The target is the transcriptional activator HlyU from Vibrionaceae.

Target sequence: MGLFSRLFGSSTATEPTVEPVEYKSFLIYPNSEPDGSQFRIAGKLTKEINGELKEHRFIRSDVISSKANADELMVSKAKVLIDQLGDSLFK

Starting minibinder: SNEELEKLEKRFEKLKKLLKLLKKIKKYSEGSELLKDLVDEAIYQAKEAMKNPSKYENVKKTIREIIIVGKKNKNFKKEDKKDIFKELEDLL

Here is the predicted structure of the unmutated complex.
Amino acid sequence: MGLFSRLFGSSTATEPTVEPVEYKSFLIYPNSEPDGSQFRIAGKLTKEINGELKEHRFIRSDVISSKANADELMVSKAKVLIDQLGDSLFK
Amino acid sequence: SNEELEKLEKRFEKLKKLLKLLKKIKKYSEGSELLKDLVDEAIYQAKEAMKNPSKYENVKKTIREIIIVGKKNKNFKKEDKKDIFKELEDLL
């Protein structure tokens, strides 16, 4: 239900957007970027720390022809980064 | 101005040194998909920053991640770890 919970009306947004994936108190926002006829895995990671919203731009060198597949791979790689770095992502 | 040009030249030289260092680190990254991904990303970003200096800050963020992840990587000899990651830190 994570990525699709917004499709069931849990949000006020009117645009189709990929819902964030919650992982270990981080929010993962996949939003892979066009690169020619392919998509570069990309997005952002956020976490609220001491009342402030911290953000980290996520991008990798991988390109994939399907945006949906690129976003899925982005989420997978983001979880590995979070496991290794935790809050150090925001330094 | 001469001051602005000197800053750009210094940044370009750092990027060239960084690319050499990243290729060296890449040799040790085979056992860690995360480190391999980060190194490949940093190489991509460094080449983009050589073309467009406004992208230089993207490179620095990825280098900080490489330092953290790379220091945990057991493929490096202890002495090589110290030298390689010290040199990376000096380029920030």

Every structure and binding outcome here is a computed prediction, untested by experiment.

## Mutant 1: L38I/E41K/V69I

We begin with three binder positions. L38 grazes the target's R60 and L81, E41 lies against I59 and forms a salt bridge with R60, and V69 touches L85. The mutant comes out far behind in the prediction, with no reliable placement. Putting lysine opposite arginine is a plausible cause, but we cannot separate the mutations.

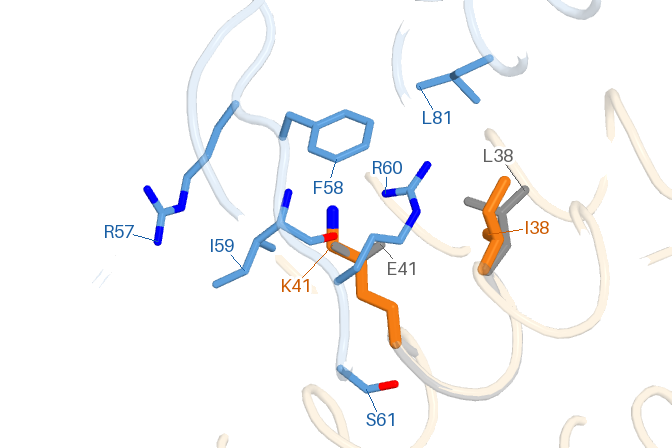
E41K and L38I laid onto the parent's pose near R60 and L81, with old side chains gray, new ones orange and target residues blue. Each close-up shows one of several predicted models, with close polar atoms joined by dashes; the text follows the consensus of the predictions, so the two can differ.

## Mutant 2: L34Y

Back in the starting design, L34 on helix 2 rests against the target's V80, L81 and Q84. With tyrosine, computed binding goes down sharply, and no convincing complex forms. The larger ring may not fit this parent's arrangement.

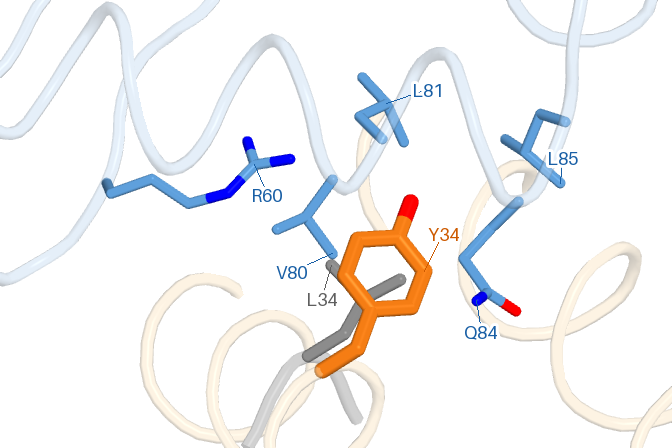
L34Y beside the target's V80, L81 and Q84.

## Mutant 3: L38W

Now we enlarge L38, which only brushes the target's R60 and L81. Tryptophan is predicted to impair binding, and the binder's position becomes uncertain. Light contact need not mean there is room to spare.

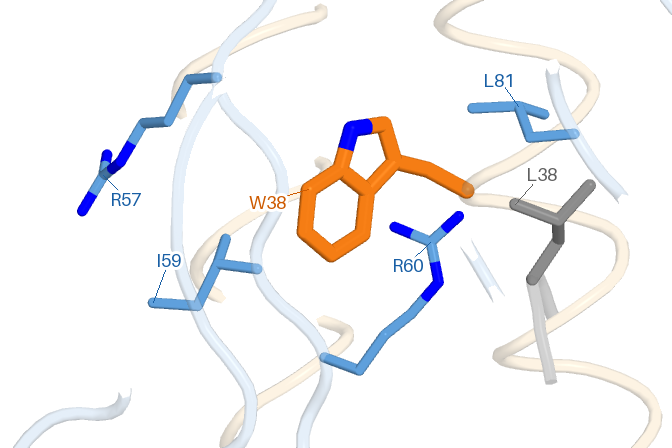
L38W near the target's R60 and L81.

## Mutant 4: Q45L

Q45 on helix 2 makes glancing contact with the target's I59. Leucine comes out ahead in the prediction and gives us a new parent. It has no consistent target contact, and E41 loses its packing against R60, so the contacts don't explain the gain.

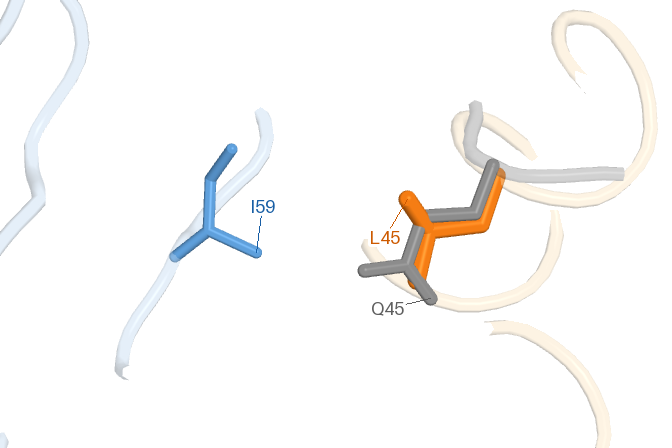
Q45L near the target's I59.

## Mutant 5: T62I

T62 on helix 3 has no regular partner on the target. Isoleucine is predicted to destabilize the complex. It reaches the target's R60, and E41 gains hydrogen bonds to S61, but the pose shifts. Binder L34 leaves V80 and binder E33 loses its salt bridge to K77, which may outweigh the gains.

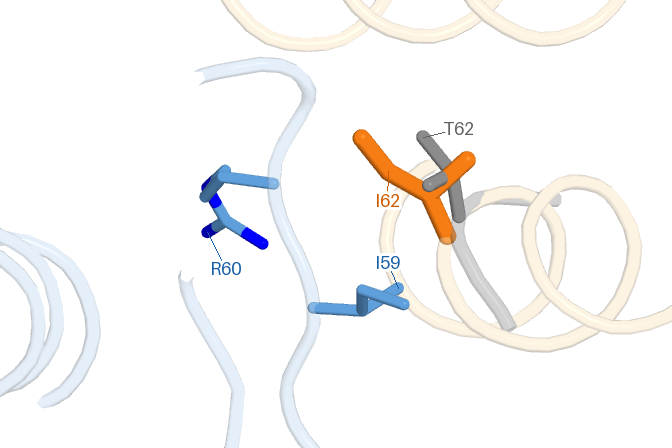
T62I near the target's I59 and R60, with the old binder laid onto the new pose.

## Mutant 6: L34F

We return to L34 and its contacts with the target's V80, L81 and Q84. Phenylalanine falls far behind in the prediction, without a dependable pose. Since it lacks tyrosine's hydroxyl, ring bulk in this setting seems the shared difficulty.

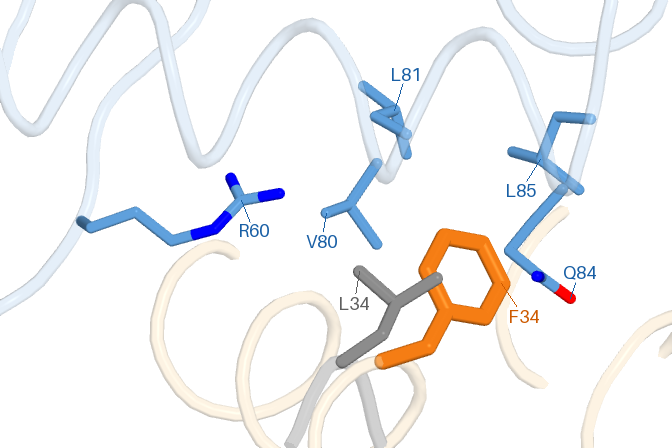
L34F beside the target's V80, L81 and Q84.

## Mutant 7: E33M/E41L/E65V

Here three binder glutamates turn hydrophobic. E33 pairs with the target's K77, E41 pairs with R60 and touches I59, and E65 hydrogen-bonds to H56 and touches L85. Computed binding drops steeply, leaving no credible placement. Losing these polar partnerships together probably costs too much.

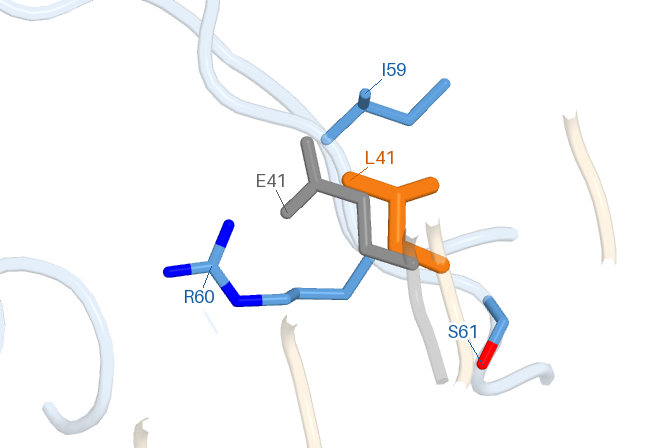
E41L near the target's I59, R60 and S61.

## Mutant 8: D40K

This charge reversal affects binder D40, which just reaches the target's S61. It is predicted to impair binding severely, and the pose becomes unreliable. So faint a contact explains little, though added positive charge may be unwelcome near the target's R60.

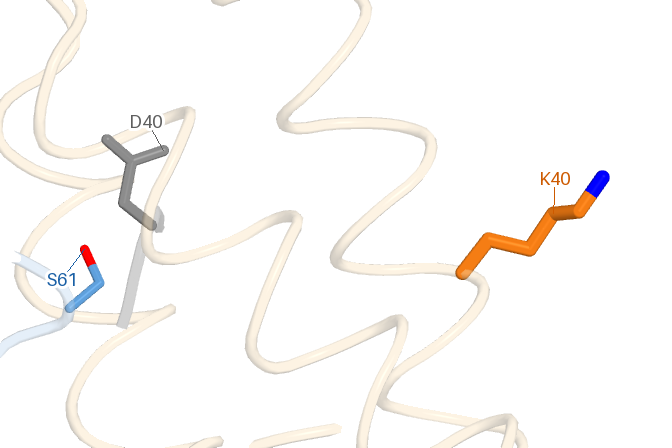
D40K laid onto the parent's pose near the target's S61.

## Mutant 9: L38S

Next we shrink L38, at the edge of the target's R60 and L81. Serine is predicted to destabilize the complex greatly, with no clear docking position. As both larger and smaller residues fare worse, leucine's shape may support the binder's own packing.

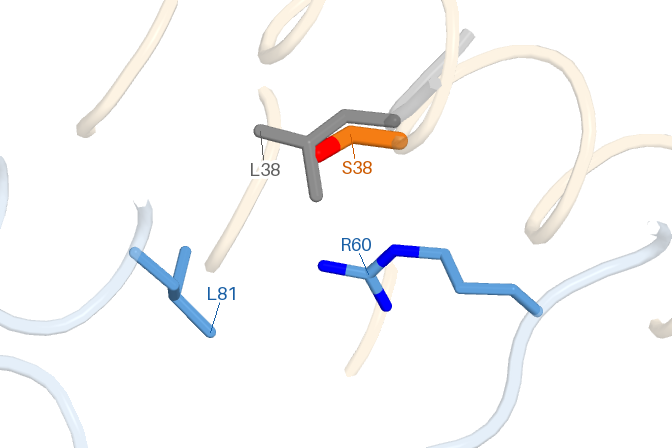
L38S near the target's R60 and L81.

## Mutant 10: E41D

We keep the charge but shorten E41, which touches the target's I59 and pairs with R60. Computed binding goes down. Aspartate retains the salt bridge and hydrogen-bonds to S61, but loses I59, while binder E33 parts from K77. In this parent, the trade seems unfavorable.

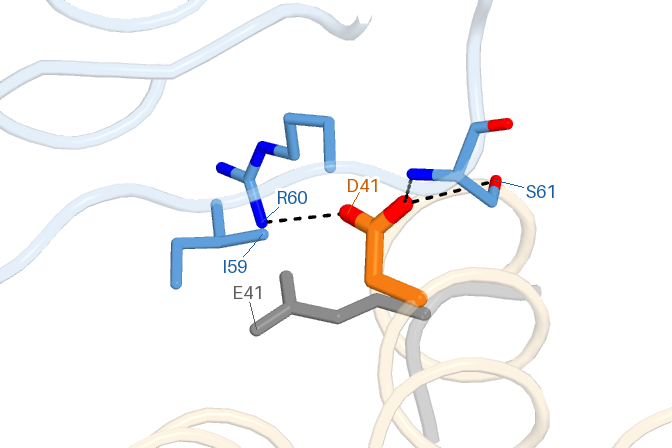
E41D among the target's I59, R60 and S61.

## Mutant 11: K61E

K61 on helix 3 leans against the target's H56. Glutamate is predicted to improve binding, and this mutant becomes the parent. E61 only skims H56, R57 and L89, while binder L45 now meets I59 and binder E33 loses its bridge to K77. Removing a positive charge near R57 may be what helps.

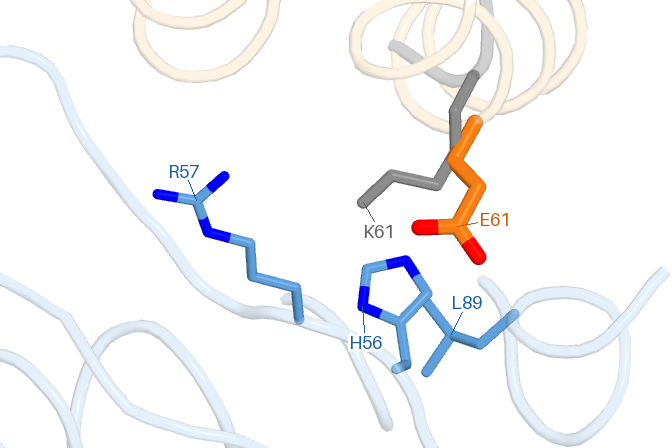
K61E near the target's H56, R57 and L89.

## Mutant 12: L38N/Y44F/L45Y

All three mutations lie on helix 2. L38 brushes the target's R60 and L81, Y44 touches and hydrogen-bonds to R40, and L45 contacts I59. The mutant lands far behind in the prediction, with no trustworthy pose. Earlier results make the loss of L38 a suspect, without clearing the others.

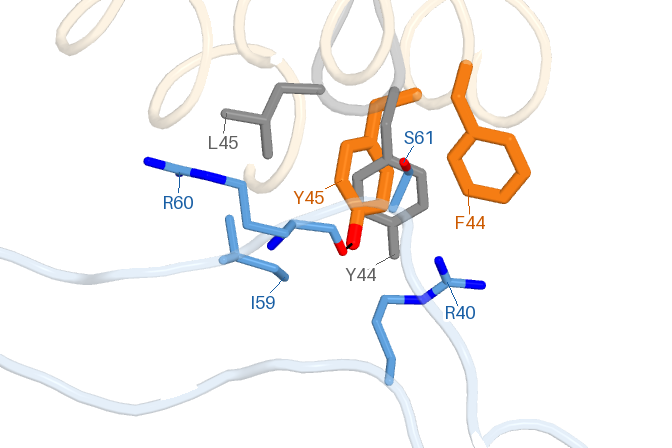
Y44F and L45Y near the target's R40, I59, R60 and S61.

## Mutant 13: E41D/N58D/T62I

Two earlier mutations return with a new one. In the parent, E41 touches the target's I59 and pairs with R60, N58 grazes R57, and T62 has no steady partner. Together they are predicted to stabilize the complex, and we carry all three forward.

The pose shifts. D41 binds the target's R60 and S61, D58 pairs with R57 and touches I59, and I62 lies just within reach of I59 and R60. Binder E48 gains a salt bridge to R40, while D37 loses its own to K77. E41D and T62I each lost ground alone in an earlier parent, so their value seems to depend on context.

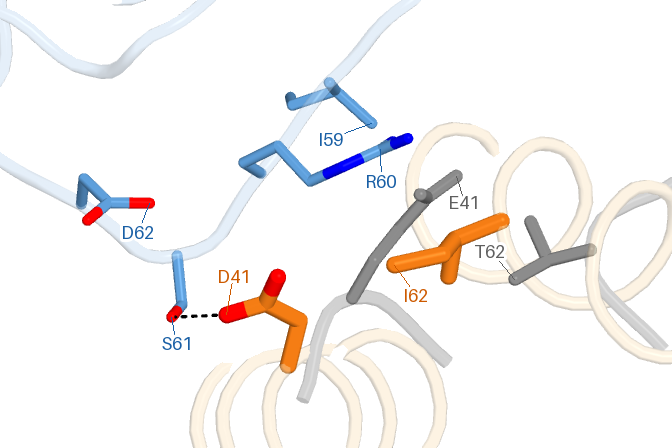
E41D and T62I near the target's I59, R60, S61 and D62.

## Mutant 14: D41E/L45Y/E65Q

In this parent, D41 and L45 both contact the target's R60 and S61, and E65 touches H56 and L81. Both acids form salt bridges with R60. With the three replaced, computed binding goes down. Y45 hydrogen-bonds to R60's backbone and Q65 keeps a hydrogen bond to H56, but neither E41 nor Q65 pairs with R60. A new bridge from binder D37 apparently cannot compensate.

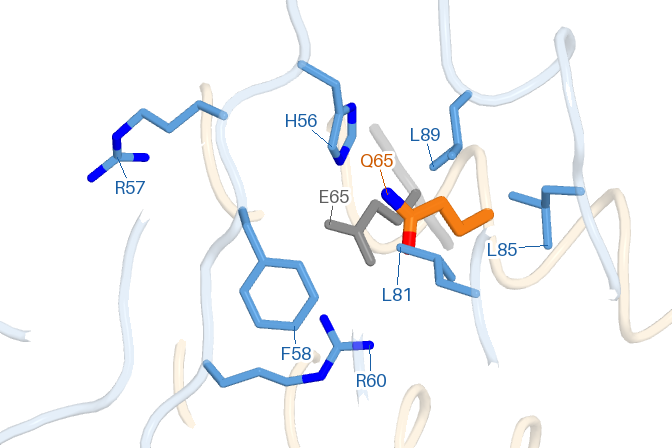
E65Q near the target's H56, R60, L81 and L85.

## Mutant 15: L34F/E61A/V69A

One binder side chain grows and two shrink. L34 now touches only the target's Q84, E61 lies against R57, and V69 against L85. The combination comes out ahead in the prediction and becomes the parent.

F34 spreads across V80, L81, Q84 and L85. A61 still touches R57, A69 largely withdraws from L85, and binder I62 settles against R60. The smaller residue at 69, or the earlier shift in pose, may make room for a ring that previously fared badly. No mutant isolates the cause.

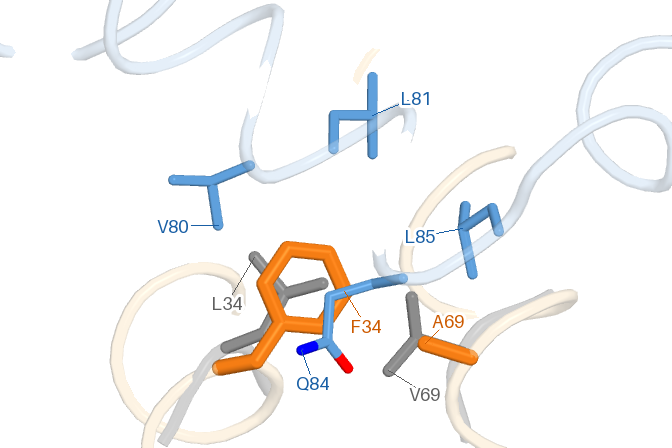
L34F and V69A beside the target's V80, L81, Q84 and L85.

## Mutant 16: I62A

We now trim binder I62, which rests on the target's R60. Alanine is predicted to impair binding. It makes no lasting contact, and binder L45 also loses R60, although Y44 regains R40. In this pose, isoleucine probably helps hold the binder around the arginine.

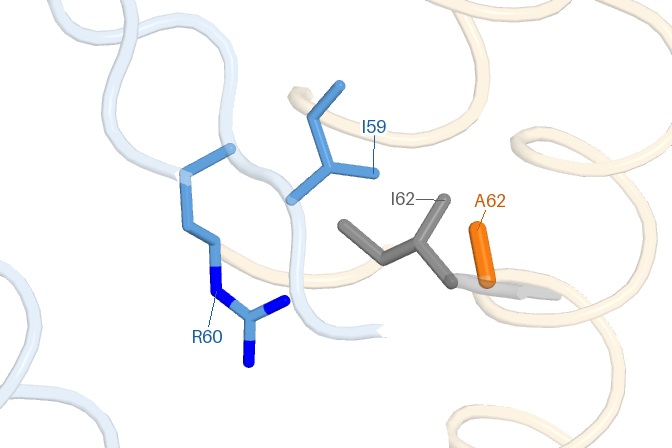
I62A near the target's I59 and R60.

## Mutant 17: D83K

D83, on the binder's helix 4, makes no sustained contact with the target. Computed binding stays about level, and we keep the parent. Lysine makes none either, so the charge is probably too remote to matter.

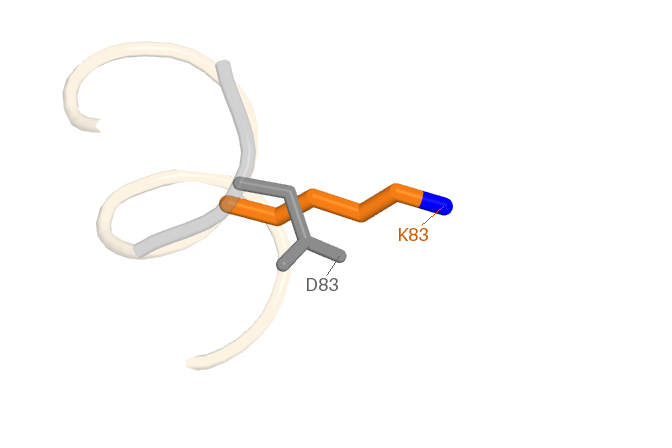
D83K, with no target residue close enough to be drawn.

## Mutant 18: D41E/D58N/A61K

These mutations restore three starting residues. D41 engages the target's R60 and S61, D58 pairs with R57 and touches I59, and A61 touches R57. The mutant comes out behind in the prediction. E41 pairs with K77 instead of R60, N58 keeps only I59, and K61 puts positive charge against R57. Weaker charge matching with the arginines is a likely reason.

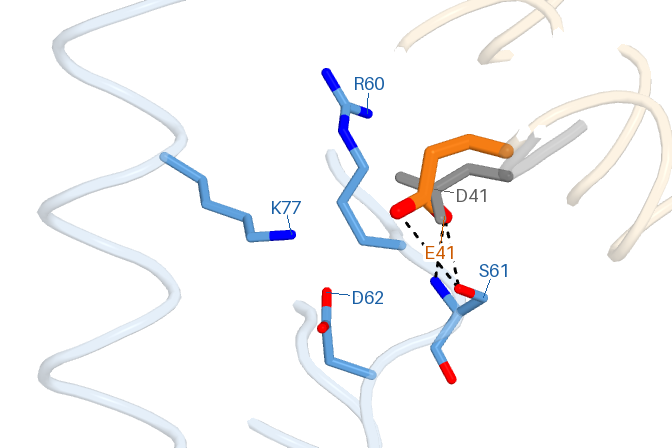
D41E near the target's R60, S61, D62 and K77.

## Mutant 19: D58P

Binder D58 pairs with the target's R57 and touches I59, but also sits near the target's negatively charged E33. Proline leaves computed binding essentially unchanged, so the parent stays. It keeps the I59 contact, and losing the attraction to R57 may be offset by losing the repulsion from E33.

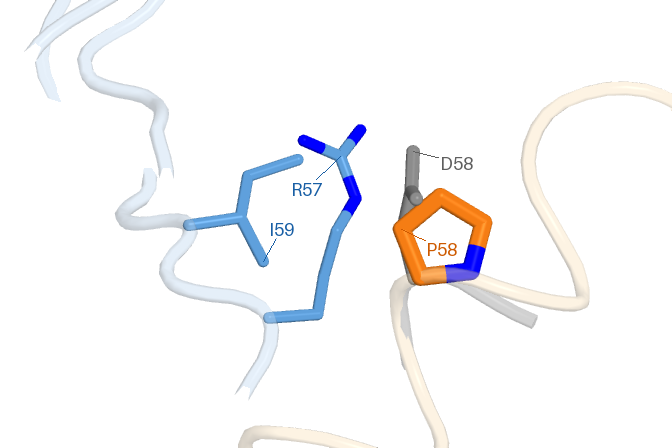
D58P beside the target's R57 and I59.

## What the predictions favor

The best design is mutant 15, carrying L34F/E41D/Q45L/N58D/K61A/T62I/V69A. It is far ahead of the start in predicted binding, with a confidently modelled interface.

Final sequence: SNEELEKLEKRFEKLKKLLKLLKKIKKYSEGSEFLKDLVDDAIYLAKEAMKNPSKYEDVKAIIREIIIAGKKNKNFKKEDKKDIFKELEDLL

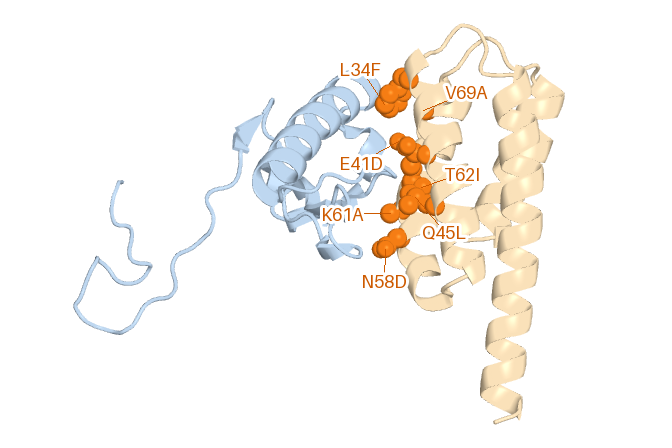
The final complex, with the target pale blue, the binder pale orange and side chains that differ from the start as orange spheres.

The predictions favor surrounding the target's loop residue R60 with acids at binder positions 41 and 65 and aliphatic side chains at 45 and 62. In the final pose, aspartate at 41 also hydrogen-bonds to S61, while E65 does so to H56.

Against the target's helical patch, from V80 to L89, they favor hydrophobic cover from F34 and I68, with the ring at 34 succeeding only in a later design that also has alanine at 69. Near the target's R57, alanine or glutamate suits position 61, while 58 can keep its I59 contact without a charge.

They argue against lysine at 40 or 61, stripping the interface of its acids, and replacing L38, however light its contacts look. Above all, they favor judging each side chain in its setting, since a mutation that loses ground alone can belong to a better combination.